Target, a DUF4913 domain-containing protein: MSDDLDPTIPSEEWEDDDYDDPAGPGSQTPGPVGPVNWNLLTAHELEQEWLALNRWVEWLRKTYALPASVIPPYWHRHPELQWELSALHLHWLSAFEPEQNGSAPLGWHRDFAAARQRLRDWVAASGTRLDRDRPSRQTTWPGEPPAAPVEDTPIEHRRDDFVQFVIEEVAKRQAAEDEFFARLDQRREPDDEDD

Starting nanobody (VHH): QVQLVETGGGLVQPGGSLRLSCTASGFTVKDNSMNWVRQAPGKGLEWLSSILRIGGGTLYADSVKGRFTISRDNAKNTLYLQMNSLQPDDTAVYFCAKHVLGRGRGFYDYWGQGTQVTVSS

Predicted complex (target, then binder):
């Protein structure tokens, strides 16, 4: 059952600092900043985007002294917060491009003020807070299966939770990619022309 | 220039073990999510395992979970796949693979020549 004492288990290979790379919010990819549709990211892109967004949100939270009522520790487990913060991040990257005119950051701050209120509203609606997480409740429409019960869980080690969360999300995306390509191979009969 | 070189394949009896290696040059294995994939005769490409940047997280396809173990040695810039309890269905060419950063689809943009694994009595 267990894999026993396999020496190939990579328990000590991971460095704590790998995803905290100092290439933070100021780092640029080549070319213009494009929108991020999280539903269309590959498993690889998903990992990269989570690492980048997490780094920027941590910078944002500290730089603007944002309370848990705006950015709660488990924001990554709330899609409404994830999508809001992702959009704000991309807007920030555009507003602070070196070629931008000097008024672009002021426009970003105006939009940020509005975003802060929306984030506060989302956090209040879910009930997630500094010391406990409550997943957002889903409304079930007539005919849909009942939603799973919502559990209120303690928050102890945010960083460990984030790491585990991203691993799980990437695993789900990888499985979906594999299933999609497996179905394509089955539908491409016959690929072999020597029959 | 990005290169990936797989080694360690061969002929093994059912129930046997092999360890595959993939030596990378032109990039750092530690800084990239790395993958093992295989192609059995007449079949499409099958993803087997990944090792992520974040937390050194490891992922496995259901078909190999519990039997295969992905790992890396950052000092040697080398990726490994330990394969135990091999069965005839595991007969394939095995590749290590990496994605290229950038926009677009997340296909594996580079892989090596592959190494043949044959499981037969």
């Amino acid at each position: 059952m267990s894999d026993d004492l396999d020496p190939t288990i990579p328990s000590e290979e991971w460095e704590d600092d790998d995803y905290d790379d100092p290439a933070g919010p100021g780092s640029q990819t080549p070319g213009p900043v494009g929108p991020v549709n999280w539903n269309l990211l590959t498993a690889h892109e998903l990992e990269q985007e989570w690492l980048a967004l997490n780094r920027w949100v941590e910078w944002l939270r500290k730089t603007y002294a944002l309370p848990a009522s705006v950015i709660p520790p488990y924001w990554h487990r709330h899609p409404e917060l994830q999508w809001e913060l992702s959009a704000l991040h991309l807007h920030w990257l555009s507003a602070f491009e070196p070629e931008q005119n000097g008024s672009a950051p002021l426009g970003w701050h105006r939009d940020f003020a509005a975003a802060r209120q929306r984030l506060r509203d989302w956090v209040a609606a879910s009930g997630t807070r500094l010391d406990r997480d409550r997943p957002s409740r889903q409304t079930t429409w007539p005919g849909e299966p009942p939603a799973a019960p919502v559990e209120d869980t303690p928050i102890e080690h945010r960083r460990d939770d984030f790491v585990q969360f991203v691993i799980e999300e990437v695993a789900k995306r990888q499985a979906a990619e594999d299933e999609f390509f497996a179905r394509l191979d089955q539908r491409r009969e016959p690929d072999d022309e020597d029959d | 220039q990005v290169q990936l070189v797989e080694t360690g394949g061969g002929l093994v009896q059912p129930g046997g073990s092999l360890r595959l290696s993939c030596t990378a040059s032109g990039f750092t294995v530690k800084d990239n999510s790395m993958n093992w994939v295989r192609q059995a005769p007449g079949k499409g490409l099958e993803w087997l395992s990944s090792i992520l940047r974040i937390g050194g997280g490891t992922l496995y396809a259901d078909s190999v979970k519990g039997r295969f173990t992905i790992s890396r040695d950052n000092a040697k810039n080398t990726l490994y796949l330990q394969m135990n309890s091999l069965q005839p269905d595991d007969t394939a060419v095995y590749f290590c693979a990496k994605h290229v950063l950038g926009r677009g689809r997340g296909f594996y943009d580079y892989w090596g020549q592959g190494t043949q694994v044959t499981v037969s009595s």

The starting site spans two helical regions of the target, His44 to Leu51 and Phe162 to Phe181. The binder's CDR2 bridges them with Leu52, Arg53 and Ile54, while its Leu59 and framework Trp47 lie along the second region and CDR3 touches both. Numbering is sequential along each chain, with no antibody scheme applied. All structures and outcomes here are computed rather than measured, so real binding may differ. Each variant is compared with the baseline, the best design up to that point.

The CDR3 replacement p.Leu101Gly scores level with the baseline and is not kept. Leucine rests against target Gln48, whereas glycine has no lasting partner. The binder shifts and its Leu59 reaches target Gln174, which may offset the loss.

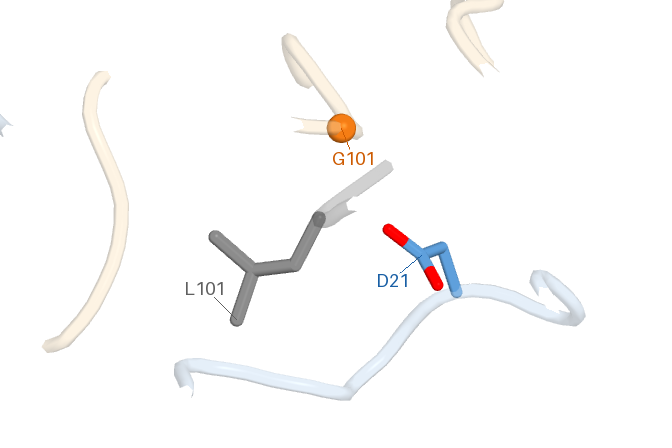
p.Leu101Gly near target Asp21, with the old residue gray, the new one orange and target residues blue. Each close-up shows one of several predicted models, with close polar atoms joined by dashes; the discussion ignores those that don't recur across predictions.

With p.Gly104Leu, also in CDR3, predicted affinity is about the same, so the baseline stands. Glycine only grazes target Glu45, and leucine finds no steady contact. In the shifted pose, binder Phe107 leaves target Phe181.

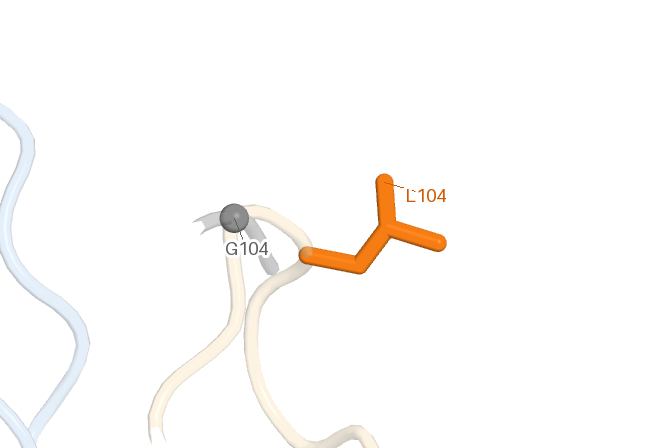
p.Gly104Leu, with no target residue close enough to draw.

Combining p.Gly55Gln and p.Leu59Trp in CDR2 scores far below the baseline. Gly55 sits just within reach of target Val163, and Leu59 covers target Val170 and Ala171. The variant cannot be placed reliably. Added bulk could crowd either spot, but the two effects cannot be separated.

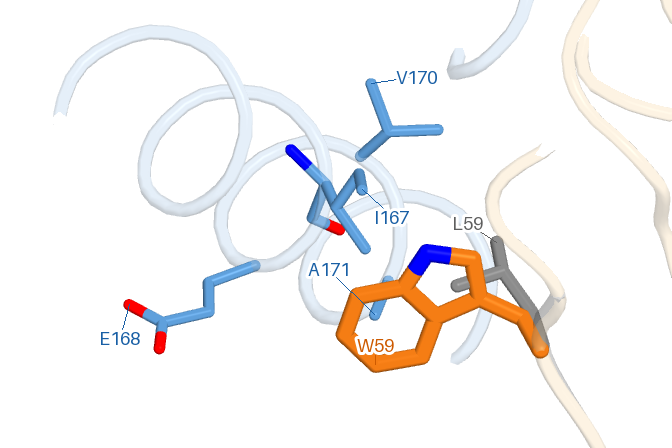
p.Leu59Trp overlaid on the baseline pose, beside target Ile167, Glu168, Val170 and Ala171.

In CDR3, p.Phe107Ile is computed to be neutral and is not kept. Both side chains touch target Phe181, so that contact apparently needs no aromatic ring. The pose moves and binder Lys30 gains a salt bridge to target Asp17, with no net benefit.

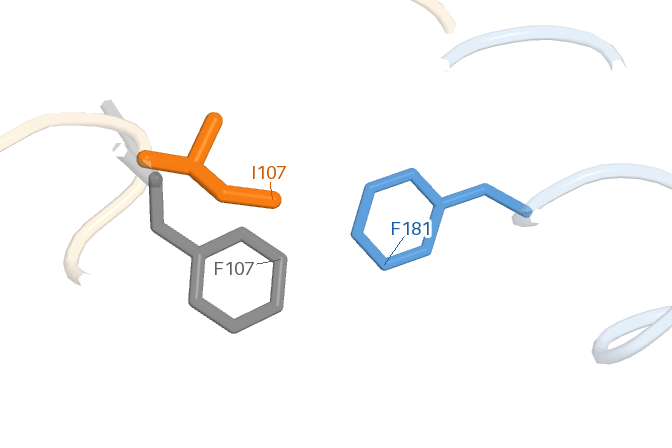
p.Phe107Ile beside target Phe181.

On its own, p.Gly55Tyr underperforms badly in silico. Glycine's light touch on target Val163 gives way to a complex with no dependable arrangement. A large aromatic ring probably needs more room than this part of CDR2 has.

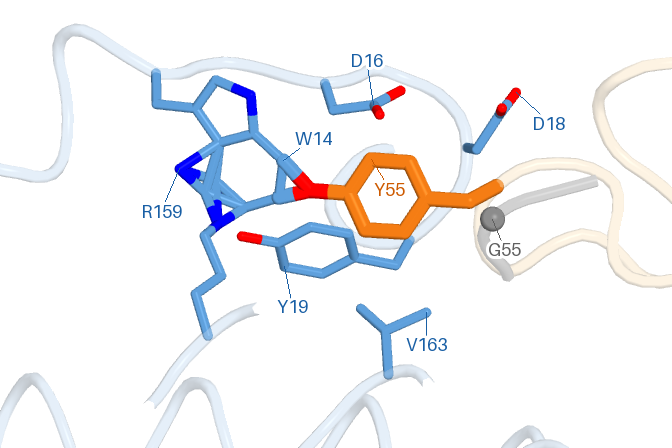
p.Gly55Tyr among target Trp14, Asp16, Asp18, Tyr19, Arg159 and Val163.

For p.Ile51Leu with p.Leu52Thr, both in CDR2, predicted affinity is much lower. Ile51 has no steady target partner, but Leu52 nestles against target Glu47, Ile167 and Val170. Smaller, more polar threonine may cover that patch poorly, though the variant's placement is uncertain and position 51 could also matter by shaping the loop.

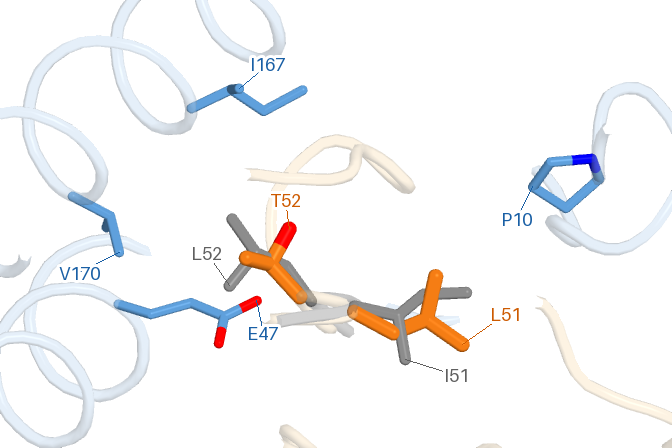
p.Ile51Leu and p.Leu52Thr overlaid on the baseline pose, with target Pro10, Glu47, Ile167 and Val170.

Pairing p.Gly55Tyr with p.Tyr108Gln is computed to be strongly unfavorable. In the baseline, these positions skim target Val163 and Gln174, respectively, while the variant has no trustworthy pose. Tyrosine at 55 already causes a large drop alone, and the CDR3 replacement does not rescue it.

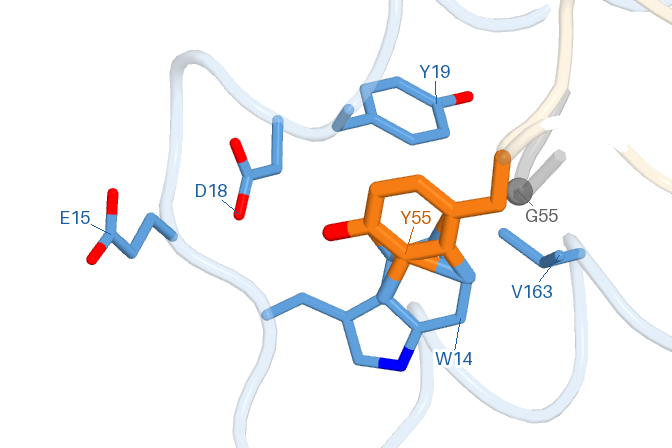
p.Gly55Tyr with target Trp14, Glu15, Asp18, Tyr19 and Val163.

The variant carrying p.Arg53Gln and p.Ile54Leu scores far below the baseline. Both original residues hydrogen bond through their backbones to target Glu47. Arg53 also bonds to target Gln48, while Ile54 fills a hydrophobic patch of target Leu51, Phe162, Val163 and Val166. Leucine's different branching may fit poorly there, but with two changes and no reliable pose, that remains a guess.

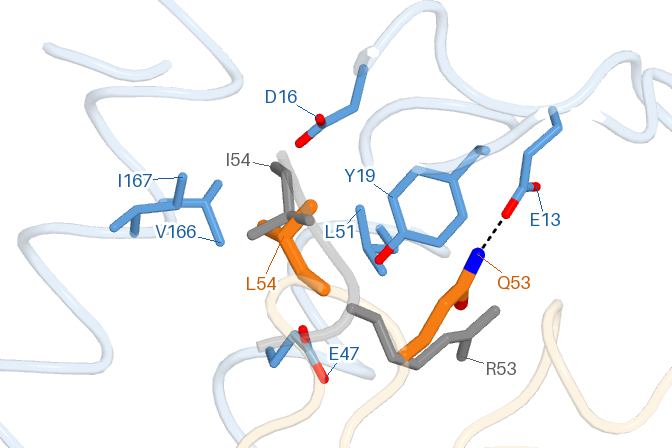
p.Arg53Gln and p.Ile54Leu near target Tyr19, Glu47, Leu51, Val166 and Ile167.

In CDR3, p.Val100Ser outperforms the baseline in silico and is carried forward. Valine has no steady contact, whereas serine's backbone hydrogen bonds to target His44. The binder shifts, and its Leu101 leaves target Gln48. Since the new bond uses the backbone, the smaller polar side chain may help by letting the loop settle differently.

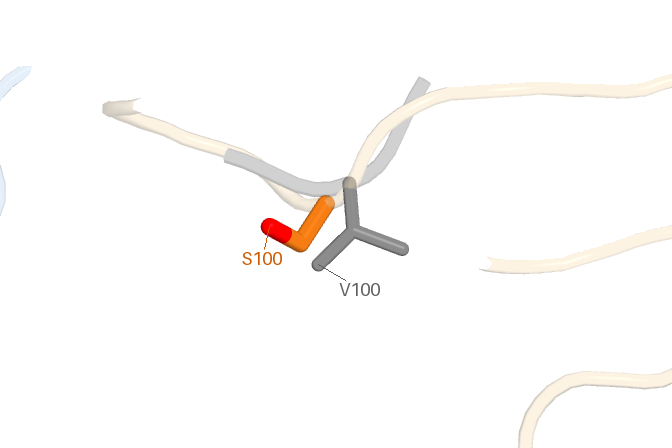
p.Val100Ser, with no target residue near enough to be shown.

Against this new baseline, p.Gly57Leu has far lower predicted affinity. This CDR2 glycine lies at the edge of target Ile167, and the variant cannot be positioned with confidence. The loop may need glycine's small size or its backbone freedom.

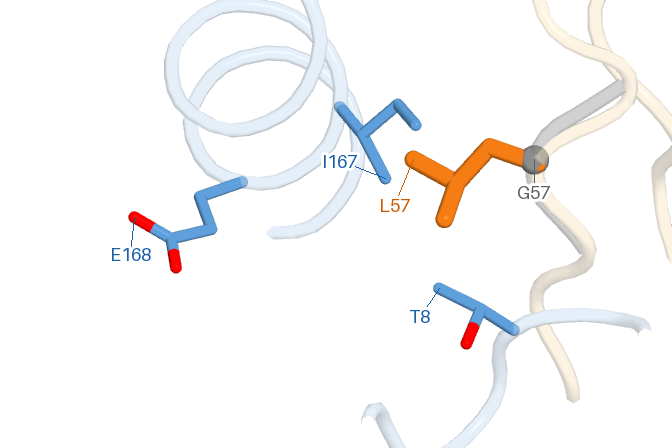
p.Gly57Leu overlaid on the baseline pose, near target Thr8, Ile167 and Glu168.

The CDR1 replacement p.Lys30Phe scores about even and is set aside. Lysine's marginal contact with target Asp16 is exchanged, in a shifted pose, for a ring lying against target Pro10. That reasonable hydrophobic pairing brings no computed advantage.

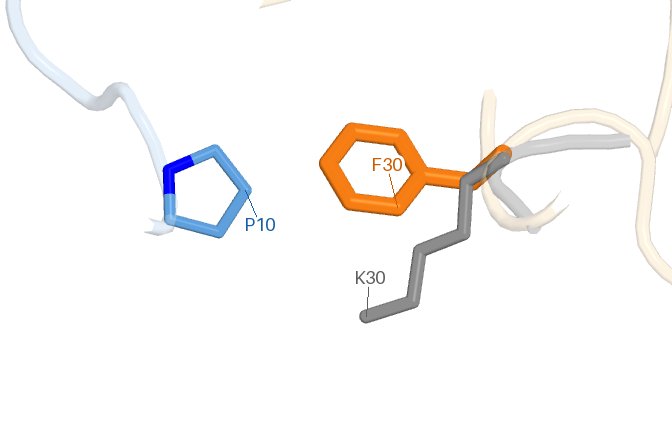
p.Lys30Phe beside target Pro10.

With p.Phe107Tyr, predicted affinity hardly moves, leaving the baseline unchanged. Neither ring holds a steady target contact in this pose. Binder Arg53 is no longer close to the like-charged target Arg55, but without apparent benefit.

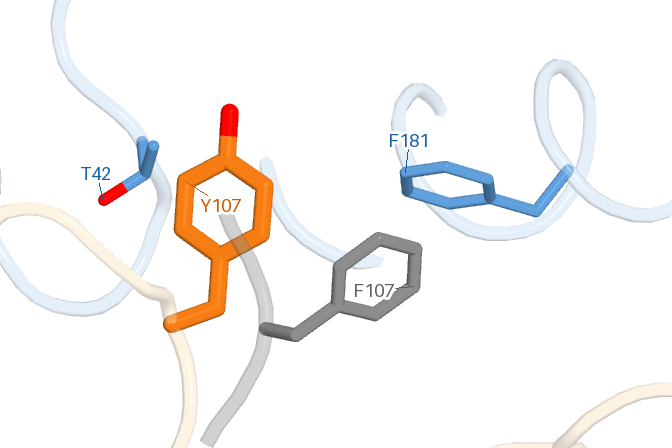
p.Phe107Tyr with target Thr42 and Phe181.

Back in CDR2, p.Thr58Pro underperforms by a wide margin in silico. Threonine has no lasting target partner in the baseline and the variant's placement is uncertain, so the contacts do not explain the drop. Proline restricts the backbone and removes its hydrogen bond donor, which may distort the loop.

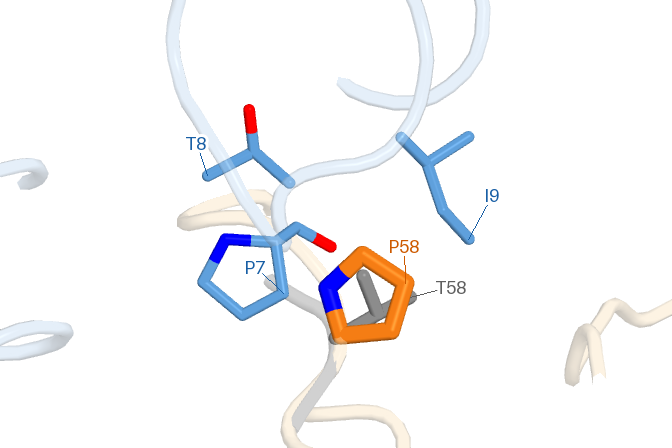
p.Thr58Pro overlaid on the baseline pose, near target Pro7, Thr8 and Ile9.

Together, p.Gly55Ala and p.Phe107Glu score above the baseline, and both are kept. Glycine only brushes target Trp14 and Val163, whereas alanine leans on Trp14 and forms a backbone-to-backbone hydrogen bond with target Glu12. Position 107 has no steady partner before or after, and the shifted pose separates binder Arg53 from target Arg55. The contacts suggest alanine is useful, but neither replacement is tested alone.

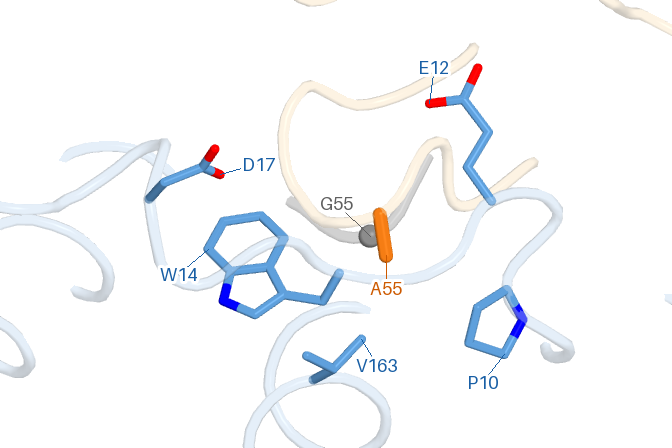
p.Gly55Ala among target Pro10, Glu12, Trp14, Asp17 and Val163.

With p.Arg53Val in CDR2, predicted affinity is higher, and this variant becomes the baseline. Valine gives up arginine's contacts with target Gln48, but still touches target Tyr19 and Leu51, keeps the backbone bond to target Glu47 and now rests against that residue too. Binder Ser33 switches its hydrogen bond from target Glu47 to His44. A compact nonpolar side chain seems to suit this spot better than a long charged one, despite the nearby acid.

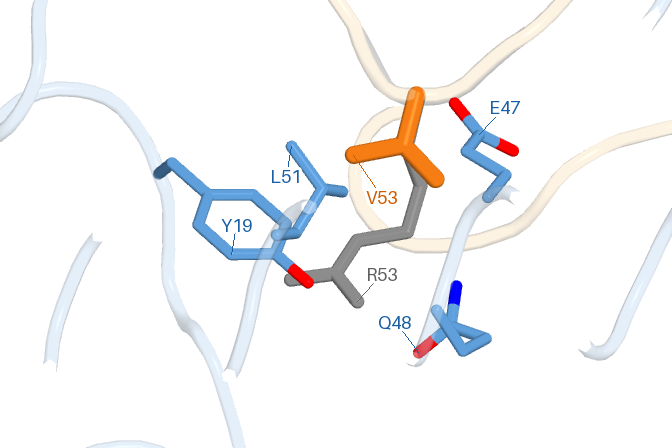
p.Arg53Val beside target Tyr19, Glu47, Gln48 and Leu51.

The nearby replacement p.Ala55Val is computed to be unfavorable. Alanine sits against target Pro10 and Trp14, its backbone paired with those of target Ser11 and Glu12. Valine makes only glancing contact with target Asp16, Val163 and Ile167. As the pose moves, binder Leu52, Val53 and Gly56 lose target Ile167, Tyr19 and Ser11, respectively. Even two extra methyl groups appear to be too much, in keeping with the result for tyrosine.

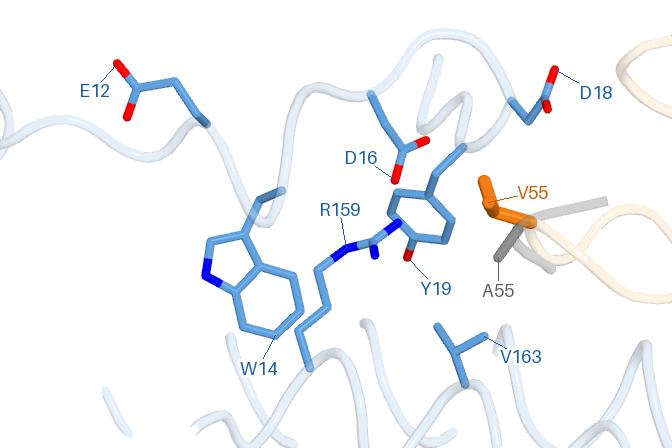
p.Ala55Val among target Glu12, Trp14, Asp16, Tyr19 and Val163.

One position along, p.Gly56Lys scores below the baseline. Glycine's backbone hydrogen bonds to target Ser11, while lysine merely skims target Ile167. In the shifted pose, binder Val53 leaves target Tyr19 and binder Ile54 leaves target Trp14. Binder Asp31 moves away from the like-charged target Asp20, but that evidently does not compensate. A positive charge might seem a good match for this acidic target loop, yet close backbone approach probably matters more.

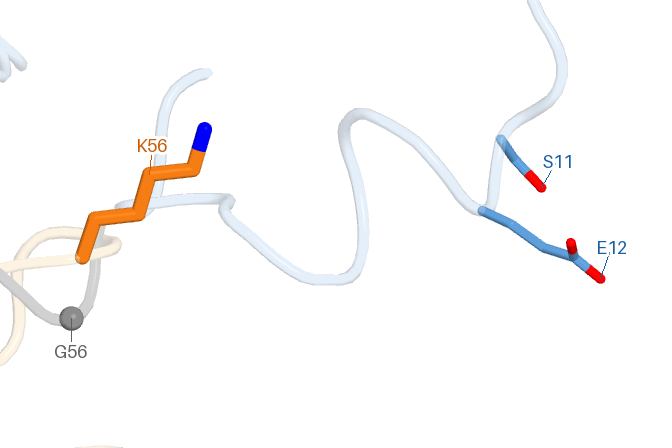
p.Gly56Lys near target Ser11 and Glu12.

Combining p.Ser33Thr in CDR1 with p.Arg103Thr in CDR3 lowers predicted affinity. Position 33 trades a hydrogen bond to target His44 for one to Glu47. At 103, the salt bridge to target Glu49 disappears, and the short, neutral threonine only just reaches target Thr42 and Glu45. The binder shifts, again parting its Asp31, Val53 and Ile54 from target Asp20, Tyr19 and Trp14. The lost charge pair is a plausible cause, though the two replacements cannot be judged separately.

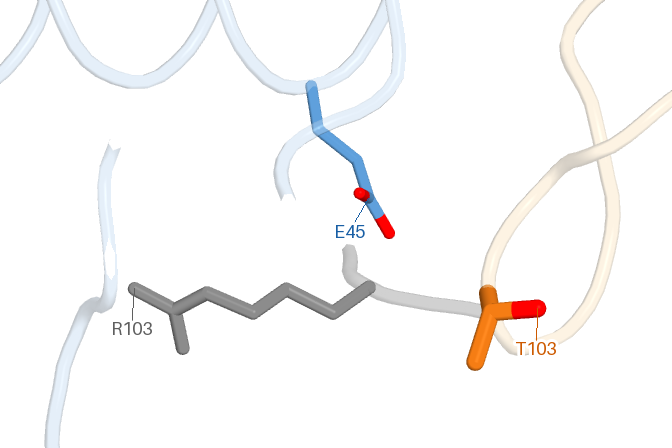
p.Arg103Thr near target Glu45, with the old binder overlaid on the new pose.

The best design overall carries p.Arg53Val, p.Gly55Ala, p.Val100Ser and p.Phe107Glu. It scores far above the start, and its interface is predicted with moderate confidence.

Final nanobody: QVQLVETGGGLVQPGGSLRLSCTASGFTVKDNSMNWVRQAPGKGLEWLSSILVIAGGTLYADSVKGRFTISRDNAKNTLYLQMNSLQPDDTAVYFCAKHSLGRGRGEYDYWGQGTQVTVSS

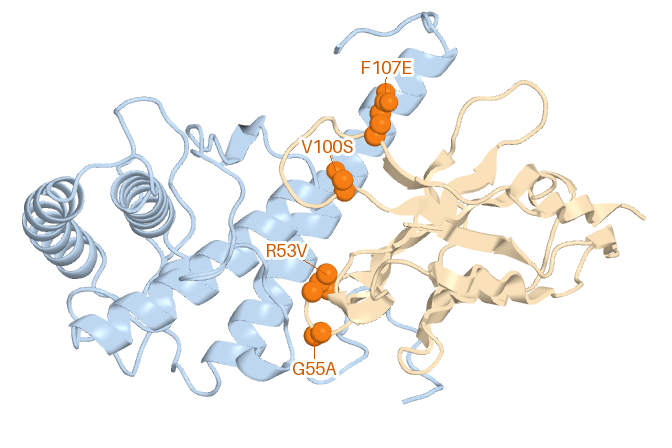
The whole final complex, with the target pale blue, the binder pale orange and side chains that differ from the start as orange spheres.

The predictions favor a binder whose CDR2 lays compact hydrophobic side chains across the two helical regions. That means Leu52 on target Ile167 and Val170, Val53 on target Tyr19 and Leu51, and Ile54 in the patch around target Phe162, with backbone bonds from 53 and 54 to target Glu47. Binder Leu59 and Trp47 extend the contact along target Val170 to Asp178. Very small residues are favored at 55 to 57, alanine followed by two glycines, probably so that the backbones of binder residues 55, 56 and 58 can bond to the target loop from Pro7 to Glu12.

In CDR3, the favored design is polar where it meets the target, with Ser100 bonding to target His44 and Arg103 pairing with target Glu49. Binder positions 30, 101, 104 and 107 tolerate the replacements tried. The predictions argue against added bulk at 55 to 57 and proline at 58, and also against the paired replacements tried at 51 and 52, 53 and 54, and 33 and 103, where the share of each remains unresolved.